# An antibody Fv against a halobacterial output domain

The surface this Fv covers, on a halobacterial output domain-containing protein from Natrialbaceae, runs from a helical stretch across several strands to the C-terminal tail. It mixes exposed hydrophobic side chains with arginines and acidic residues.

Target: MHPALATALDRIAARKGCAPTALPPLYEAVDPEALAAVLESNPDVTVRFEYAGYRVVLGPGPDEVGVIDSRG

Starting Fv: VH: EVQLQESGAELMKPGASVKISCKATGYNFTHRFMEWIKQRPGHSLEWIGEINAGEDYAYYNEKVKGKVTFTADASSNTAYMQLSSLTSEDSAVYYCARLHSNNGYWGQGTTLTVSS VL: DIELTQSPATLSVTPGDSVSLSCRASQSVSYLLHWYQQKSHESPRLLIKYASQQASGIPSRFSGSGSGTDFTLSINSVETEDFGVYFCQQSIFEPLTFGGGTKLDIK

Co-folded model of the target and the binder:
């Protein structure tokens, strides 16, 4: 799993007050392997998707992670 | 039932400013993303950006930085987009929308005409 | 910005025909690619989300396929109310972008 994506999942689990394993399956929102490939091949991009009631924003670079409550 | 109702058509002079409204009914928009989209005659759709007022979040397409400002009024469940320093290139239909929800909701569009 | 190239630009068909509309992305957008229909003087209407999922209330004759860079919207047995312009839209890269559209003309 790409480090930025792992960070996003940890933050979402913390906000929901649950373990990361209790989160919905990530593949229902995004293909994690395809997402990782995009992030690794394009260091200057910012990517976004909806997951577990949050807007996840990743990049540019592996340390830029945003988790924004979207409520659906 | 979710509905997005935009303000009426605007006829403006170059250099002026205009504020377009988008009233949401059937849901509380405050903690949801509202998108703004521009469509010039004979052109495709252009994403202007988005606001999530409850998260104090706005993002603007680089192409419109300095021209566009998003605001919101939670008490009236209404989002606003202000365009400044109008030129003829701002003449377009402007939509508010909720993209990528289960149903995808769009306002009816606000036609802006900028002419001398 | 991610460029979405739609082809053909215009497609003329007889009701009952089946058609495929193409959308090609300048780089992989995974399956975060969506399809809209816009009829004359109307706002866009979501047809397909996430490459292949029908939006609520959309007739089963509309289907989507593809991932990465190549996507297809299929309309099985075109009806007269299907006349209009079809746009693809990607949602993974900022800024969000739309394709140039395919105009579907009904003979």
């Amino acid at each position: 799993m790409h480090p930025a994506l792992a960070t996003a999942l940890d933050r979402i689990a913390a906000r929901k007050g649950c373990a990361p394993t209790a989160l919905p399956p990530l593949y229902e929102a995004v293909d994690p392997e395809a997402l990782a490939a995009v992030l690794e091949s394009n260091p200057d991009v910012t990517v976004r998707f909806e997951y577990a009631g949050y807007r996840v924003v990743l990049g540019p670079g592996p340390d830029e992670v945003g988790v924004i409550d979207s409520r659906g | 039932e979710v509905q997005l109702q935009e303000s009426g058509a605007e006829l403006m002079k170059p250099g002026a400013s205009v504020k377009i409204s988008c009233k949401a009914t059937g849901y509380n928009f405050t903690h949801r993303f509202m998108e703004w989209i521009k469509q010039r005659p004979g052109h495709s759709l252009e994403w202007i950006g988005e606001i999530n007022a409850g998260e104090d979040y706005a993002y603007y397409n680089e192409k419109v930085k300095g021209k566009v400002t998003f605001t919101a009024d939670a008490s009236s469940n209404t989002a606003y987009m202000q365009l400044s320093s109008l030129t003829s290139e701002d003449s377009a239909v402007y939509y508010c929308a909720r993209l990528h929800s289960n149903n995808g909701y769009w306002g009816q569009g606000t036609t802006l005409t900028v002419s001398s | 910005d991610i460029e979405l190239t739609q082809s053909p630009a215009t497609l003329s068909v007889t009701p009952g025909d089946s058609v495929s509309l193409s959308c090609r992305a300048s780089q992989s957008v995974s399956y975060l690619l969506h399809w809209y229909q816009q009829k004359s003087h109307e706002s866009p209407r979501l047809l397909i989300k996430y490459a292949s999922q029908q939006a609520s209330g959309i007739p089963s004759r509309f289907s989507g396929s593809g991932s990465g860079t190549d996507f297809t919207l299929s309309i099985n047995s075109v009806e007269t109310e299907d006349f209009g312009v079809y746009f693809c839209q990607q949602s993974i890269f900022e800024p969000l972008t739309f394709g140039g559209g395919t105009k579907l003309d009904i003979k």

All structures and binding outcomes here come from computation, not measurement. Numbering is sequential along each chain, rather than by an antibody convention. Binder residues are marked VH or VL, and each step is compared with the working design, the best so far.

## Step 1

VH Arg32Tyr and Glu50Leu, with VL Ser30His and Ile92Asp, come out far behind in the prediction. No reliable pose emerges, so we can only reason from the old contacts. Leucine cannot keep the salt bridges from VH Glu50 to target Arg48 and Arg55, and aspartate puts a charge where VL Ile92 lay against target Val47. Either could be costly, though neither is tested alone.

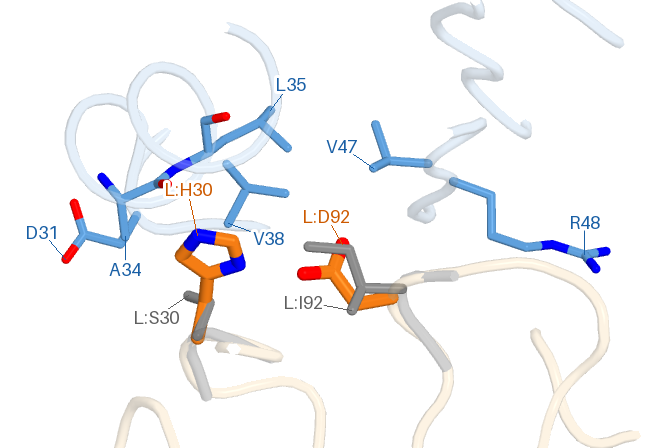
VL Ile92Asp and Ser30His, overlaid on the earlier pose near target Asp31, Val47 and Arg48, with old side chains gray, new ones orange and target residues blue. In every panel, a dashed line is a polar contact in that particular model; only those that persist from model to model count as bonds in the text.

## Step 2

VL Ser30Leu, Phe93Leu and Glu94Val make binding much less likely, by the model, and leave the pose uncertain. In CDR-L3, VL Phe93 covers target Val38, Val45 and Val47, while VL Glu94 pairs with target Arg48. A smaller hydrophobe may fill that valine patch poorly, and valine offers the arginine no polar partner.

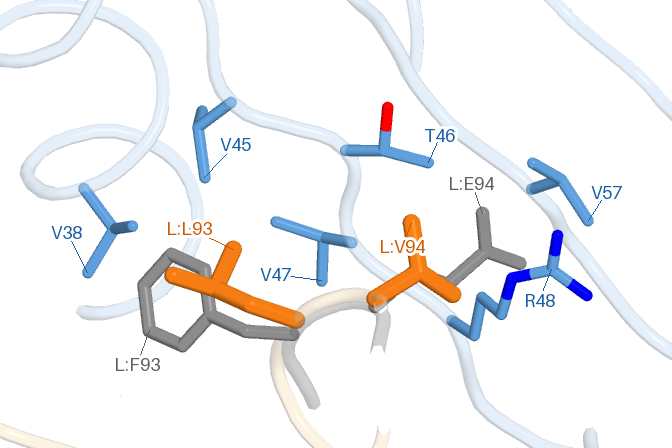
VL Phe93Leu and Glu94Val beside target Val38, Val45, Val47 and Arg48.

## Step 3

VH Asn52Thr with VL Leu96Thr is inferior by the score. VH Asn52 hydrogen-bonds to the backbone of target Asp69, and VL Leu96 rests against target Arg48. Threonine may be too short for either job, but there is no dependable model to check.

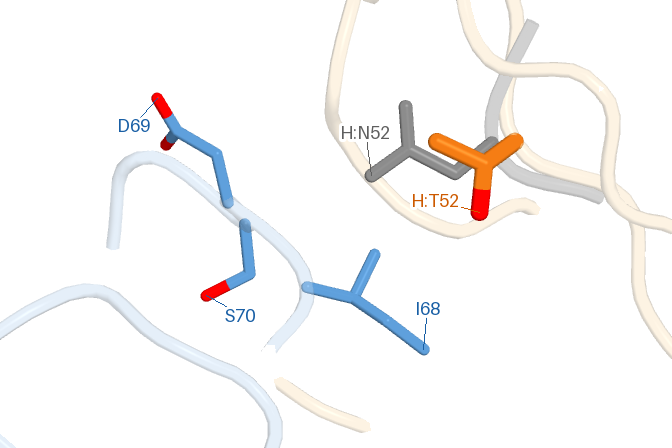
VH Asn52Thr, overlaid on the earlier pose near target Ile68, Asp69 and Ser70.

## Step 4

VL Ser30Asp alone is predicted to destabilize the complex greatly. The serine, in CDR-L1, only grazes target Asp31 and Ala34. Repulsion between the aspartates is conceivable, but the variant has no settled pose, and such faint contacts do not explain so large a loss.

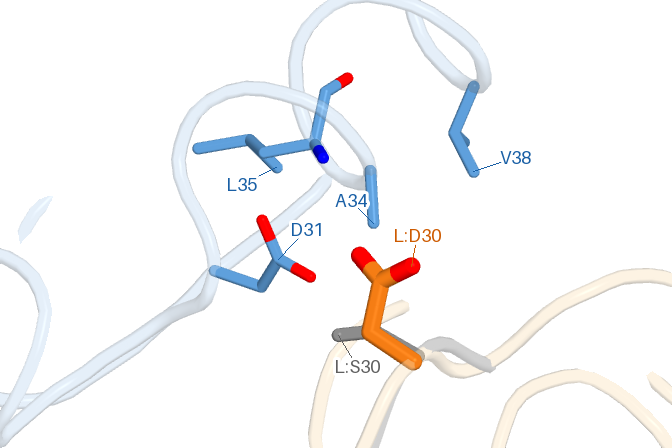
VL Ser30Asp, overlaid on the earlier pose near target Asp31 and Ala34.

## Step 5

VL Tyr31Lys is expected to hurt badly. The tyrosine hydrogen-bonds to the backbone of target Tyr27, Val30 and Asp31 and lies across target residues 29 to 31. The model cannot place the variant with confidence, which suggests that the starting design leans on this ring.

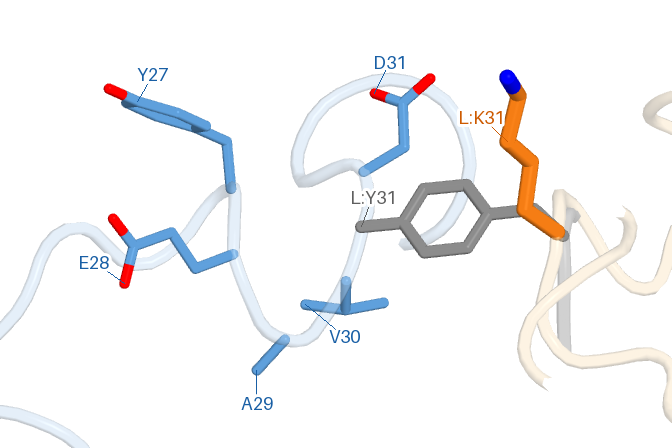
VL Tyr31Lys, overlaid on the earlier pose beside target Tyr27 through Asp31.

## Step 6

With VH His31Asn, VH Phe33Asp and VL Leu96Glu, the design comes out behind in the prediction, its pose unresolved. VH His31 hardly engages the target, but VH Phe33 spans target Arg55, Ile68 and Ser70. Acids might seem apt near target Arg55 and Arg48, yet they probably cannot replace the packing of VH Phe33 and VL Leu96.

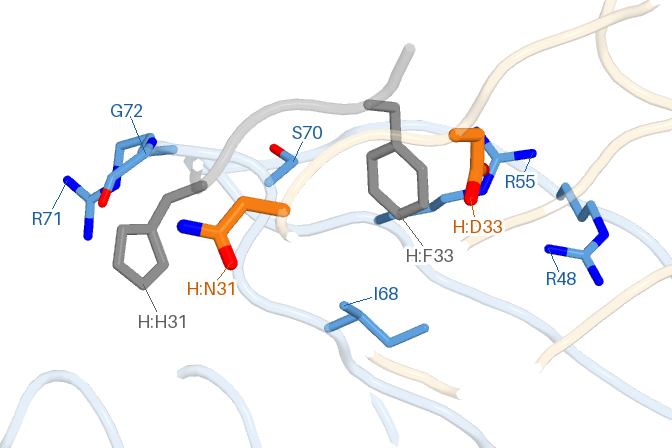
VH Phe33Asp and His31Asn near target Arg55, Ile68, Ser70 and Arg71.

## Step 7

VL Ile92Gly and Glu94Asp leave the Fv less likely to bind, by the model. The original residues make backbone hydrogen bonds with target Arg48 and Thr46, respectively, like a short added strand. No trustworthy pose results, but glycine presumably loosens this segment and uncovers target Val47, while aspartate keeps the charge with less reach toward target Arg48.

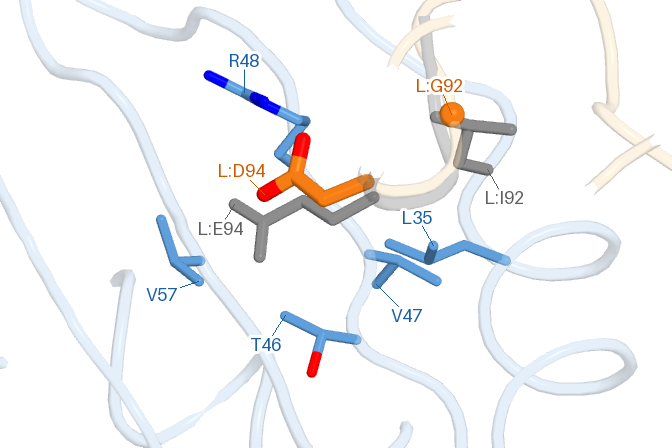
VL Glu94Asp and Ile92Gly, overlaid on the earlier pose along target Thr46, Val47 and Arg48.

## Step 8

VH Arg32Tyr by itself is far inferior by the score, so it could have sufficed for the loss in step 1. The arginine, in CDR-H1, lies against target Arg71. A rigid ring may fit beside the tail less well than a flexible chain, although no firm pose shows this.

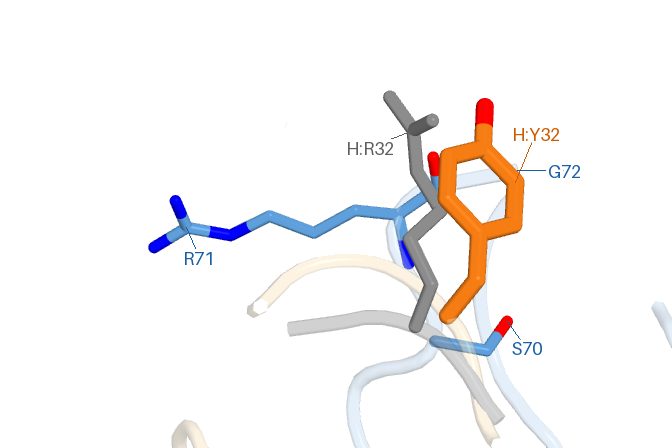
VH Arg32Tyr, overlaid on the earlier pose near target Ser70, Arg71 and Gly72.

## Step 9

Together, VH His31Arg, Glu55Lys and Tyr57Trp are expected to hurt severely. VH Glu55 sits near target Asp69, so reversing its charge looks attractive. However, the new arginine would lie near target Arg71, and tryptophan adds bulk where VH Tyr57 meets target Ile68. With the pose undetermined, these effects cannot be separated, and the starting Fv remains the working design.

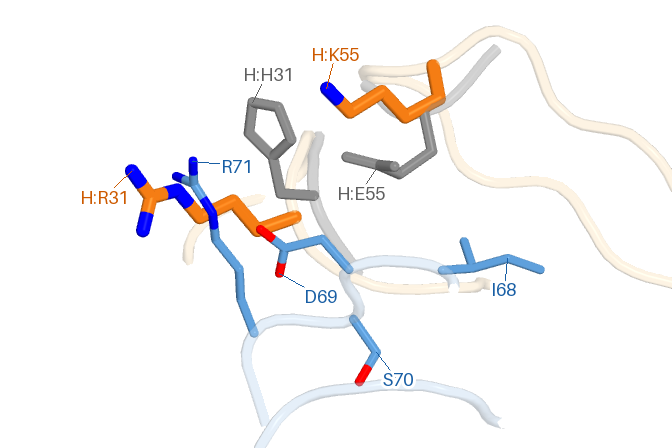
VH His31Arg and Glu55Lys, overlaid on the earlier pose beside target Ile68 through Arg71.

## Step 10

VH Ser101Glu with VL Ser30Asp and Ile92Leu comes out far ahead in the prediction and becomes the working design. In CDR-H3, where serine had no lasting contact, VH Glu101 forms a salt bridge with target Arg55, despite nearby target Glu50. VL Leu92 keeps the packing on target Val47 and the backbone bond to target Arg48.

VL Asp30 hydrogen-bonds to the backbone of target Asp31, and VL Tyr31 adds a bond to that of target Ala29. Since VL Ser30Asp fared badly alone, its effect evidently depends on its company. The new salt bridge is a plausible source of the gain, but is not isolated.

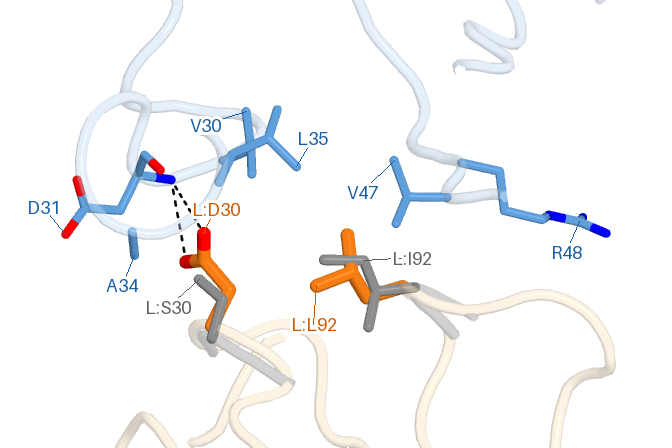
VL Ile92Leu and Ser30Asp near target Val30, Asp31, Val47 and Arg48.

## Step 11

VL Asp30Gly, Leu92Arg and Phe93Asn are predicted to destabilize the complex heavily, and no convincing pose remains. Glycine removes the side chain that met target Asp31. The other two edits offer polar groups to target Val38, Val45 and Val47, probably a poor exchange for hydrophobic packing.

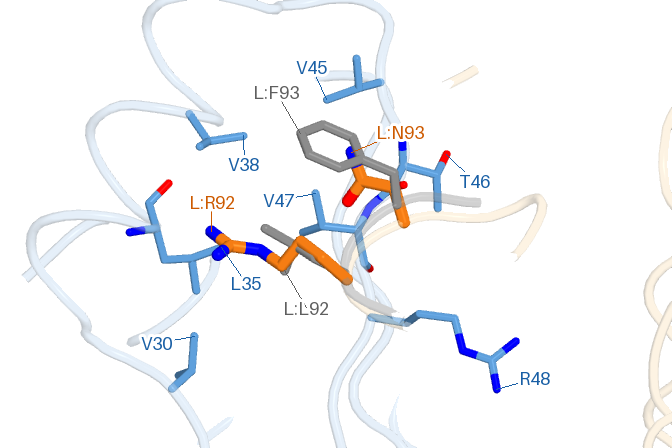
VL Leu92Arg and Phe93Asn, overlaid on the earlier pose near target Val38, Val45 and Val47.

## Step 12

VH Asn102Tyr is superior by the score and is carried forward. The asparagine had no persistent contact, whereas the longer tyrosine reaches the backbone of target Ser70 with a hydrogen bond. VH Glu55 also gains a salt bridge to target Arg15. The credit belongs to this single edit, which may work by securing the target's tail.

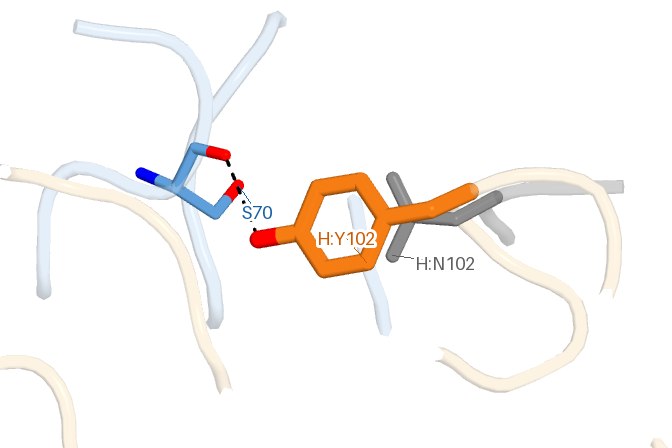
VH Asn102Tyr beside target Ser70.

## Step 13

VH Arg32Lys and VL Glu94Gln are expected to help, and both join the working design. VH Arg32, by now hydrogen-bonded to the backbone of target Arg71, gives way to a lysine that only brushes the tail. VL Gln94 keeps the backbone bond to target Thr46 and replaces the salt bridge to target Arg48 with a hydrogen bond, while VH Glu35 picks up a salt bridge to that arginine. Length and polarity thus seem to matter more than charge at VL 94.

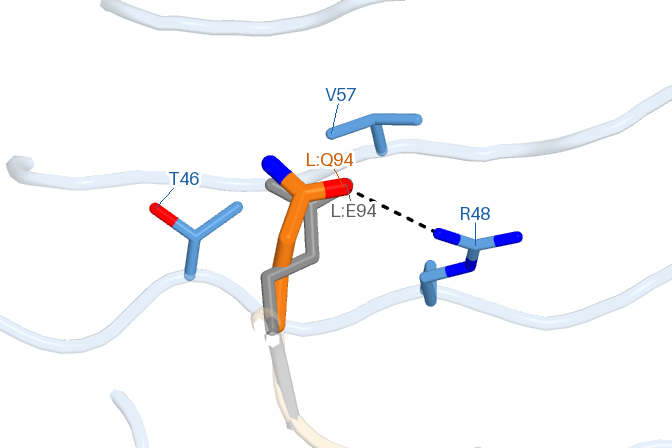
VL Glu94Gln beside target Thr46, Arg48 and Val57.

## Step 14

VH His31Ser, Asn52His and Ala58Ile, with VL Tyr31Lys, make binding more likely, by the model, and all four are kept. VH His52 preserves the bond to the backbone of target Asp69 and adds packing on target Ile68. VH Ser31 only skims the tail, and VH Ile58 makes no regular contact.

Unlike in step 5, VL Tyr31 no longer has stable contacts to lose, which may be why lysine is now acceptable. It hydrogen-bonds to the backbone of target Glu28, at the end of a helix. Elsewhere, VH Tyr102 settles against target Ser70, while VH Glu35 loses its bridge to target Arg48 and VH Glu55 its packing on target Asp69.

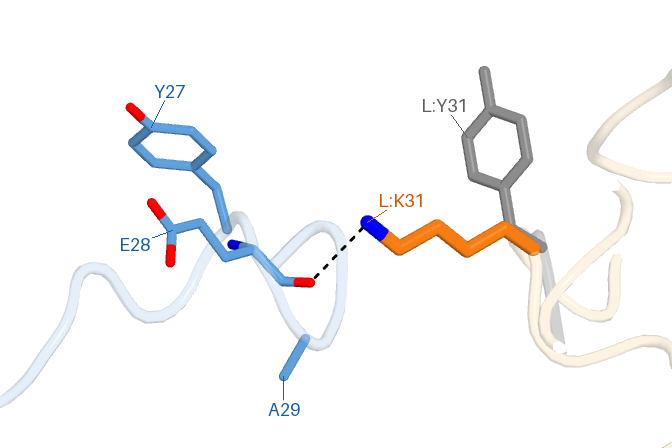
VL Tyr31Lys near target Tyr27, Glu28 and Ala29.

## Step 15

VH Glu55Pro leaves the prediction essentially unchanged and is not adopted. Proline gives up the salt bridge to target Arg15 and most contact with target Ile68, but also removes a like charge beside target Asp69. VH His100 and VL Tyr50 gain hydrogen bonds to target Glu50, while VH Glu35 loses its bridge to target Arg55. The gains and losses appear to cancel.

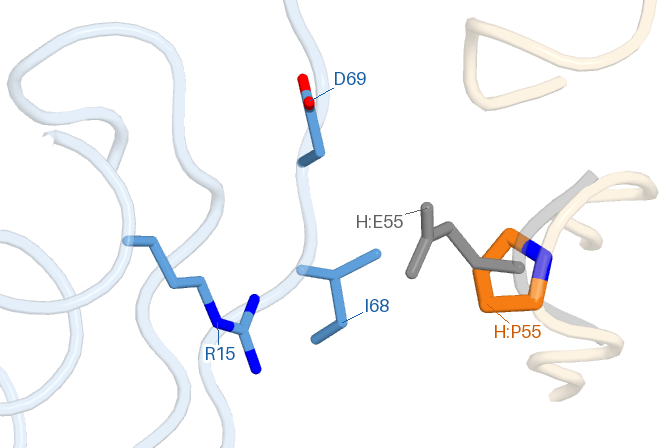
VH Glu55Pro near target Arg15, Ile68 and Asp69.

## What this target wants from a binder

The best design is that of step 14, far ahead of the start in the prediction and with a confidently modelled interface.

Final Fv: VH: EVQLQESGAELMKPGASVKISCKATGYNFTSKFMEWIKQRPGHSLEWIGEIHAGEDYIYYNEKVKGKVTFTADASSNTAYMQLSSLTSEDSAVYYCARLHEYNGYWGQGTTLTVSS VL: DIELTQSPATLSVTPGDSVSLSCRASQSVDKLLHWYQQKSHESPRLLIKYASQQASGIPSRFSGSGSGTDFTLSINSVETEDFGVYFCQQSLFQPLTFGGGTKLDIK

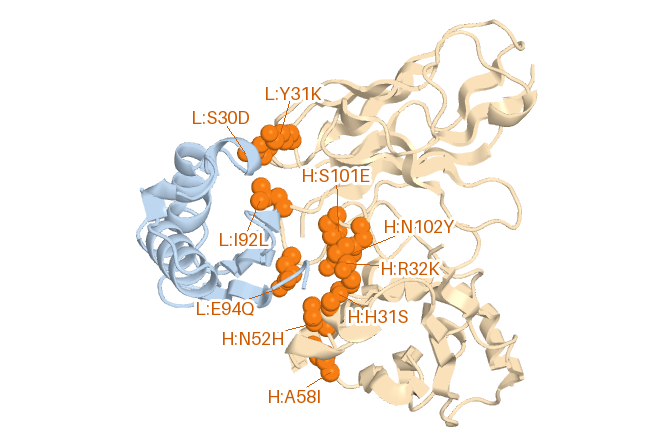
The final complex, with the target pale blue, the binder pale orange and side chains that differ from the start as orange spheres.

The predictions favor acids at VH 35, 50 and 101 around target Arg55, with VH Glu50 also engaging target Arg48. Along the neighboring strand they favor an aliphatic residue at VL 92, phenylalanine at VL 93 over the valines, a long polar side chain at VL 94 and leucine at VL 96.

Around target Ile68 and the tail, the preferred residues are the rings of VH Phe33, His52, Tyr57 and Tyr102. VH 32 suits a flexible basic residue, and in the final model its lysine bonds to the backbone of target Arg71. VH 55 seems more tolerant.

The predictions argue against tyrosine at VH 32 and, less firmly because the edits came in groups, against shrinking or charging the hydrophobic contacts. VL Asp30 and Lys31 bond to the target backbone in the final model, but each is unfavorable alone in the starting Fv, so neither should be transferred without its context.